A two-helix minibinder against a MIP18 family-like protein

The surface this binder covers combines nonpolar and acidic side chains from the target's helices and loops with a flexible-looking tail rich in aspartate and proline. The target is a MIP18 family-like domain-containing protein from Halodesulfurarchaeum. Every structure and every effect on binding described here is computed, not measured.

Target sequence: MAEDPTKAAVEAAVDEVTHPEIDATLTQLGMINGIEMDGDTATVTLALPMLNIPDQVKNILVGRLREAVEEVGAEFESEIAVMSDTQREQFFQLEQQNWSGGIDGVDGPEGEAGDDDDTADPPF

Starting binder, 68 residues: SVREFTLRYYRKMYKYVSRFLKKIENAKSEKKRERLEEKLLRIQYMALARFQYEKEKLIEEERKRALQ

The binder's first helix lies along the target's tail, while its second runs across the body of the domain. Each step makes substitutions in the working design, the best binder so far, and is compared with it.

Problem 1. What does Lys12→Gly do in the first helix?

Solution. It scores below the working design and is dropped. Both residues only graze the target's Pro123, so contacts explain little. Glycine's flexibility may destabilize the helix.

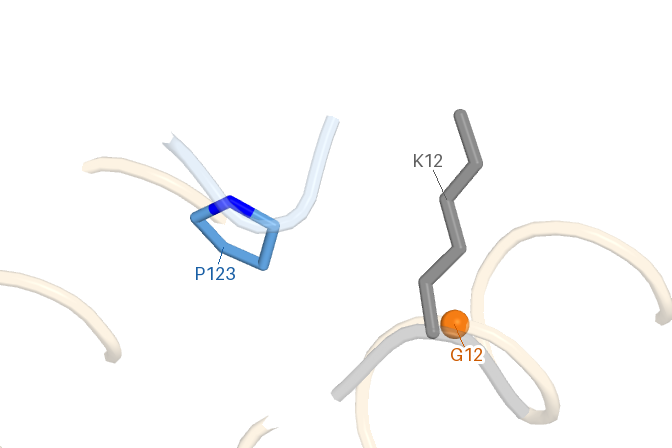
Lys12→Gly near the target's Pro123, with the old side chain gray, the new one orange and target residues blue. The close-ups each come from a single predicted structure, whose polar contacts are dashed; the text follows the consensus of the predictions, so the two can differ.

Problem 2. How do Lys23→Asn, Leu36→His, Met46→Leu and Tyr53→Asp fare together?

Solution. They come out far behind in the prediction, with no reliable placement of the binder, and are discarded. Lys23 had paired with the target's Asp117, Leu36 touched Asp104, Met46 lay among His19, Ile22 and Trp99, and Tyr53 rested against Arg88, Glu89 and Phe92. Losing a salt bridge and an aromatic ring could both hurt, but no single cause is isolated.

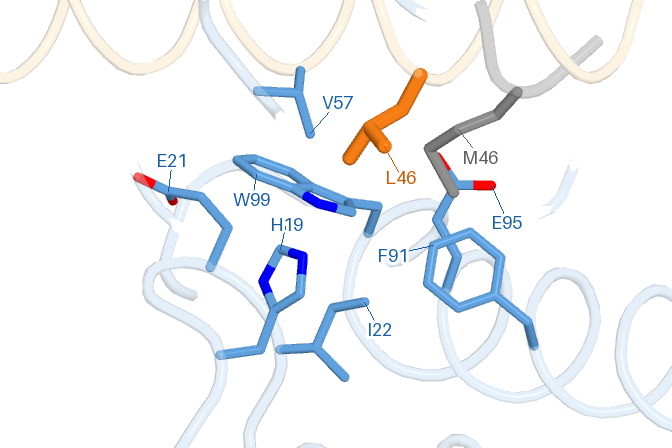
Met46→Leu among target residues including His19, Ile22 and Trp99.

Problem 3. What follows from Leu41→His in the second helix?

Solution. The variant scores below the working design, so leucine stays. Histidine keeps the contact with the target's Gln56 and adds a hydrogen bond to it, but the binder's Lys39 loses its salt bridge to the target's Glu21. The polar ring may unsettle its neighbors.

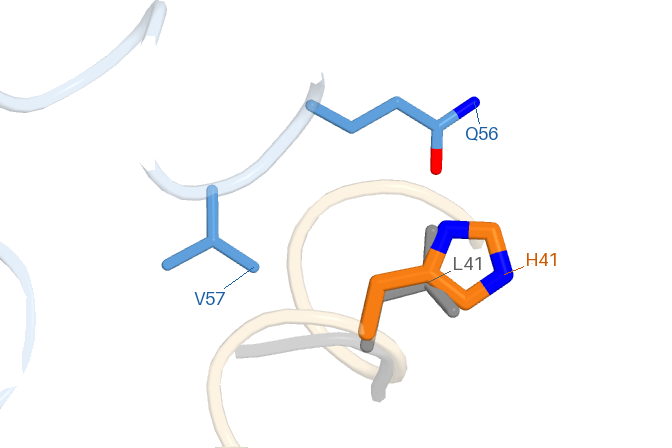
Leu41→His beside the target's Gln56 and Val57.

Problem 4. Does Tyr14→Arg, in the first helix, matter?

Solution. It comes out ahead in the prediction and joins the working design. Neither residue touches the target steadily, and contacts elsewhere are both gained and lost, leaving the result unexplained. Added positive charge might suit so acidic a target.

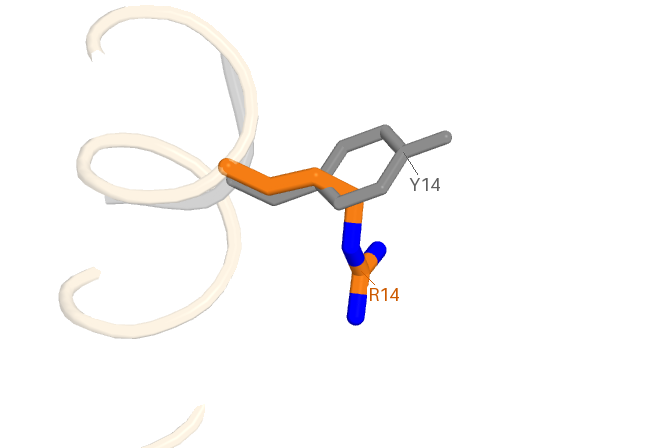
Tyr14→Arg, with no target residue near enough to draw.

Problem 5. What is the combined effect of Tyr9→His, Glu38→Asp, Arg42→Met and Tyr53→Phe?

Solution. The set scores above the working design, and all four are carried forward. Position 9 stays off the interface, and Phe53 keeps tyrosine's partners. Asp38 hydrogen-bonds to the target's Gln56 and touches Ile60, where glutamate had no steady contact.

Met42 gives up arginine's salt bridge to the target's Glu21 but still touches that residue, Val57 and Ile60, and adds His19, Pro20 and Leu61. A flexible nonpolar chain plausibly suits this largely hydrophobic pocket, though the step cannot apportion credit.

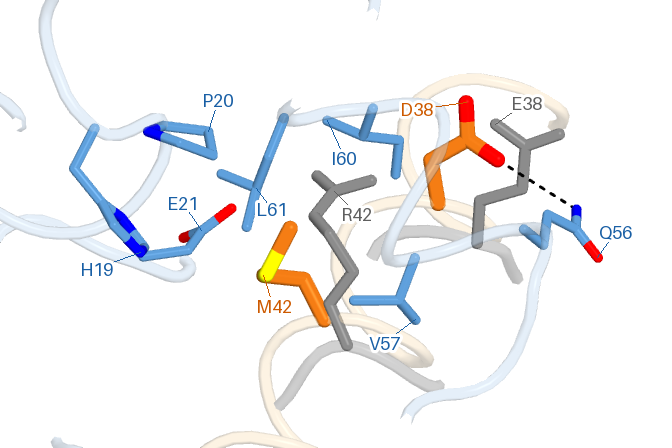
Arg42→Met and Glu38→Asp with target residues including Glu21, Gln56, Val57, Ile60 and Leu61.

Problem 6. How does Leu21→Asn in the first helix compare?

Solution. It scores about level and is not kept. Neither side chain has a lasting target contact, which may be why a polar replacement is tolerated.

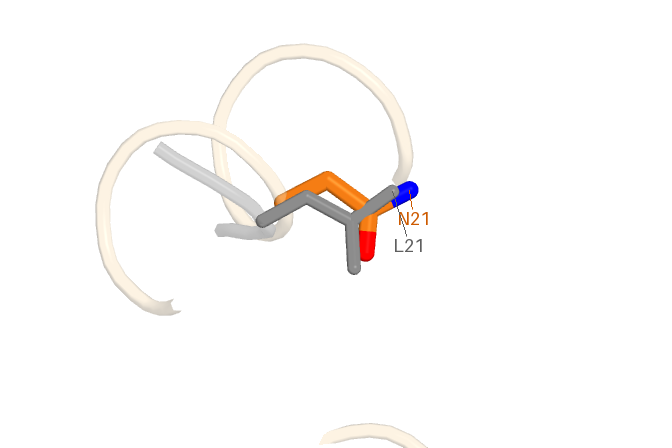
Leu21→Asn, with no target residue in drawing range.

Problem 7. What happens with Gln52→Val in the second helix?

Solution. The prediction hardly moves, and glutamine stays. It lies against the target's Met50, which the shorter valine only brushes, so that contact seems to contribute little.

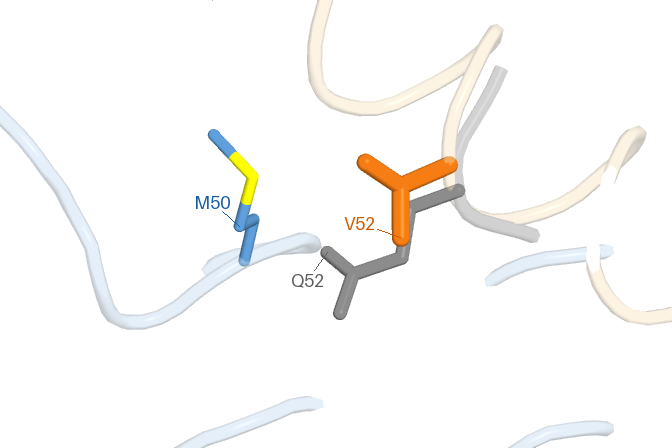
Gln52→Val next to the target's Met50.

Problem 8. Where do Lys39→Tyr, Ala49→Trp, Gln52→Tyr and Phe53→Gln leave the design?

Solution. It scores far below the working design, without a dependable bound arrangement, and the set is rejected. Lys39 had a salt bridge to the target's Glu21, Gln52 touched Met50, and Phe53 lay against Phe92. Ala49 fitted among the target's Pro49, Met50 and Phe92, where tryptophan may be too large, although any of the four could contribute.

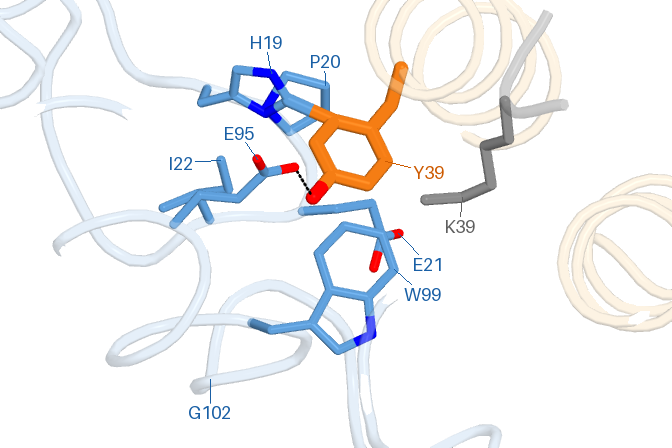
Lys39→Tyr with target residues including Glu21, Trp99 and Gly102.

Problem 9. What does Leu48→Asp change in the second helix?

Solution. The two designs come out roughly even, and leucine remains. Aspartate also touches the target's Met50, suggesting an edge position that can accept a charge.

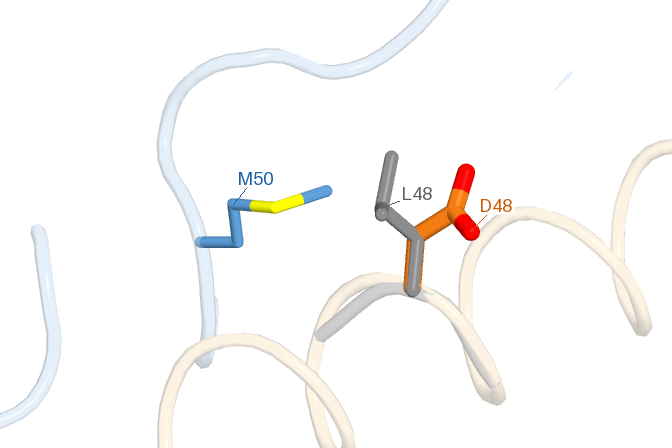
Leu48→Asp beside the target's Met50.

Problem 10. How does Phe20→Met fare in the first helix?

Solution. It scores about the same and is set aside. Methionine loses phenylalanine's contact with the target's Thr119, and the binder's Met13 and Tyr16 also lose tail contacts. The binder's Lys12 and Ile43 gain contacts with the target's Phe124, so the tail may simply settle differently.

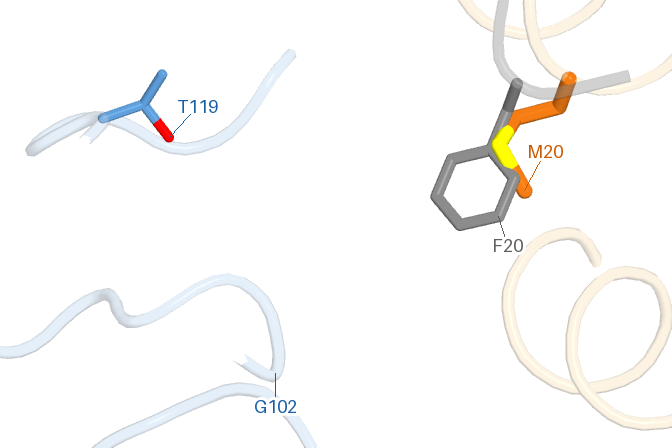
Phe20→Met near the target's Gly102 and Thr119.

Problem 11. What comes of Lys39→Arg, Leu48→Met, Arg50→Glu and Phe53→Leu?

Solution. This group falls far behind in the prediction and is dropped. Arg39 preserves the salt bridge to the target's Glu21, and Met48 and Leu53 keep their predecessors' partners. Arg50 had a salt bridge to the target's Glu95 and a hydrogen bond to the Phe92 backbone. Glu50 loses both and, despite bonding to Gln96, puts negative charge beside Glu95. Repulsion is a likely cause, though not tested alone.

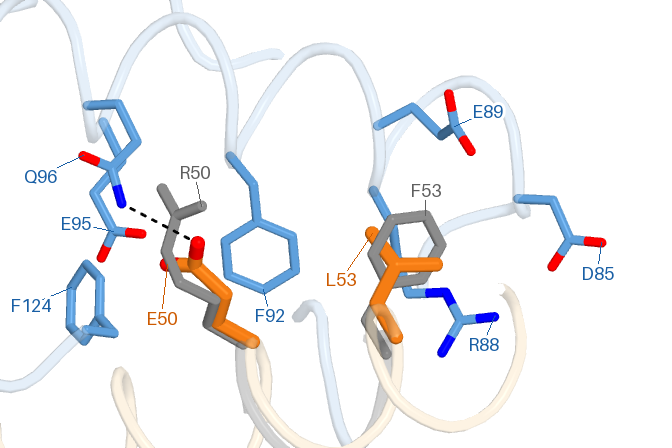
Arg50→Glu and Phe53→Leu with target residues including Phe92, Glu95 and Gln96.

Problem 12. What does Met46→Leu do by itself?

Solution. It scores on a par with the working design, which keeps methionine. Leucine retains the target's His19, Glu21 and Trp99, trading Ile22 and Glu95 for Phe91. Either nonpolar chain seems to serve, so this substitution alone probably does not explain step 2.

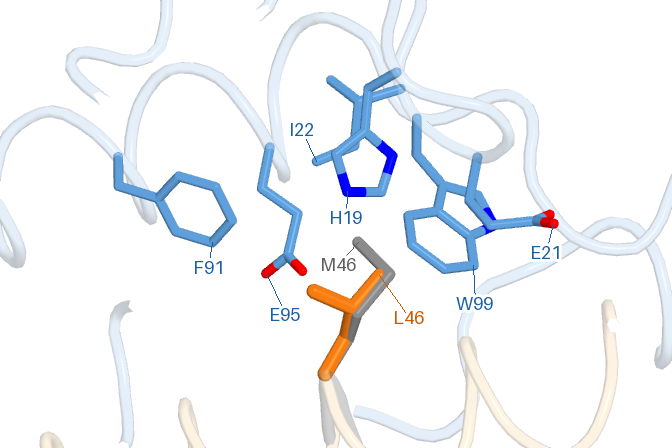
Met46→Leu with the target's His19, Glu21, Ile22, Phe91, Glu95 and Trp99.

Problem 13. How does Met42→Gln compare in the second helix?

Solution. Glutamine comes out behind in the prediction and is not adopted. It touches the target's Glu21 and Val57 but loses His19, Pro20, Ile60 and Leu61, and the binder's Asp38 loses its hydrogen bond to the target's Gln56. Since the chains are similar in length, nonpolar character appears to matter here.

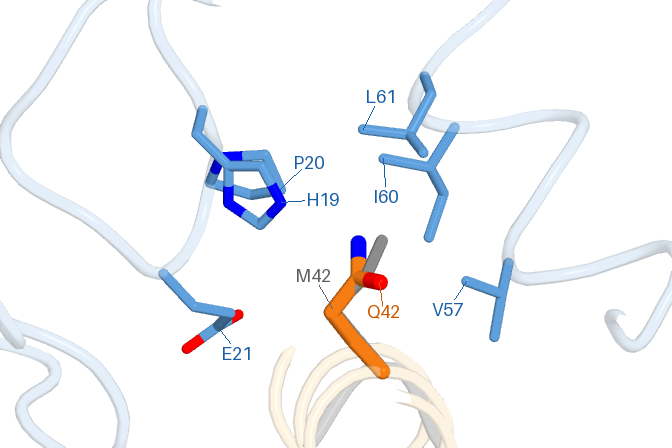
Met42→Gln with target residues including Pro20, Val57, Ile60 and Leu61.

Problem 14. What is the effect of Leu41→Ala?

Solution. The prediction is essentially unchanged, and leucine is retained. Alanine still reaches the target's Gln56. Histidine's setback in step 3 thus probably reflects what its ring introduced more than the loss of leucine.

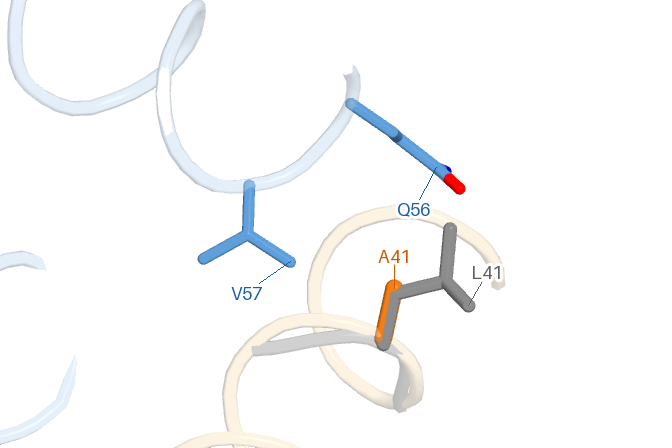
Leu41→Ala near the target's Gln56 and Val57.

Problem 15. What happens when Phe53→Tyr restores the starting residue?

Solution. It scores about even, so phenylalanine stays. Both rings lie against the target's Arg88, Glu89 and Phe92. The hydroxyl seems unimportant, which points to the other substitutions for the gain in step 5.

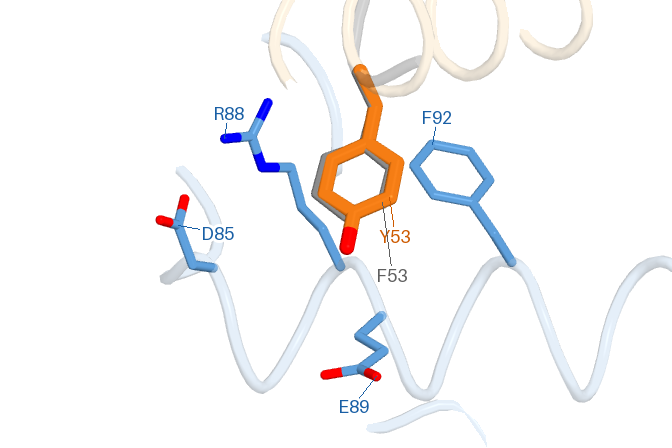
Phe53→Tyr with the target's Asp85, Arg88, Glu89 and Phe92.

Problem 16. How do Arg19→Phe, Arg35→Ile, Arg50→Phe and Phe53→His fare together?

Solution. They score below the working design and are discarded. Phe19 loses arginine's salt bridge to the target's Asp118, while position 35 has no steady contact either way. Phe50 still touches the target's Phe92 and Phe124 but cannot pair with Glu95. His53 hydrogen-bonds to the target's Glu89 and loses contact with Arg88. Removing three positive charges opposite an acidic target may be the cost, but the effects cannot be separated.

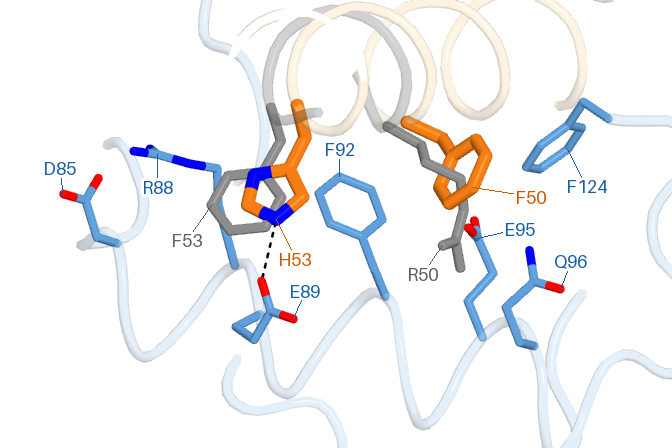
Arg50→Phe and Phe53→His with target residues including Glu89, Phe92, Glu95 and Phe124.

Problem 17. What does Phe53→Trp do?

Solution. It comes out neither ahead nor behind and is not kept. The larger ring meets the same target residues, Arg88, Glu89 and Phe92, so this site apparently has room for aromatics of different sizes.

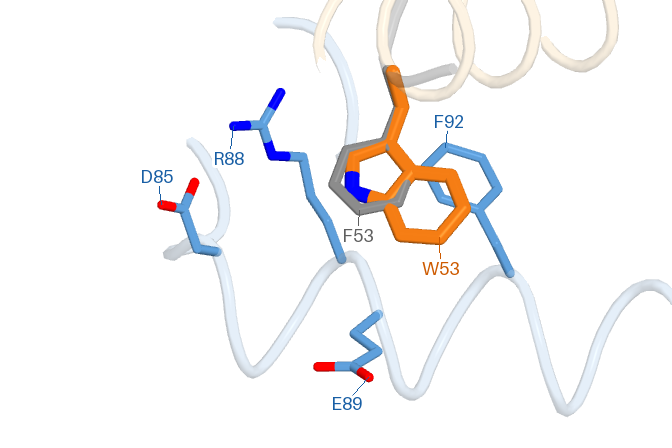
Phe53→Trp with the target's Asp85, Arg88, Glu89 and Phe92.

The best design overall is the one from step 5, carrying Tyr9→His, Tyr14→Arg, Glu38→Asp, Arg42→Met and Tyr53→Phe. It scores above the starting binder, and its interface is predicted with confidence.

Final sequence: SVREFTLRHYRKMRKYVSRFLKKIENAKSEKKRERLEDKLLMIQYMALARFQFEKEKLIEEERKRALQ

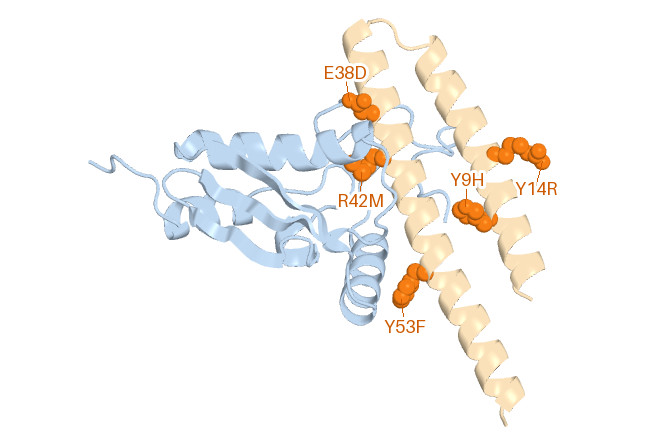
The final complex, with the target pale blue, the binder pale orange and side chains that differ from the start as orange spheres.

Against this target, the predictions favor a nonpolar face on the binder's second helix. Position 42 does best with methionine against the target's Val57, Ile60 and Leu61. Position 46 takes methionine or leucine beside the target's Trp99, and position 53 takes phenylalanine, tyrosine or tryptophan against Phe92. The binder's Ile43 and Tyr45, never varied, complete this face.

The favored designs also meet the target's acids with positive charge: binder Arg50 with Glu95, Lys39 with Glu21, Arg19 with Asp118 and Lys23 with Asp117. Arg14 helps without steady contact, and binder positions 20, 21, 48 and 52 each tolerate the one replacement tried alone.

The predictions disfavor glycine at binder position 12, histidine at 41 and glutamine at 42. On the weaker evidence of grouped substitutions, they also argue against an acid at 50, bulk at 49 and small polar residues at 53.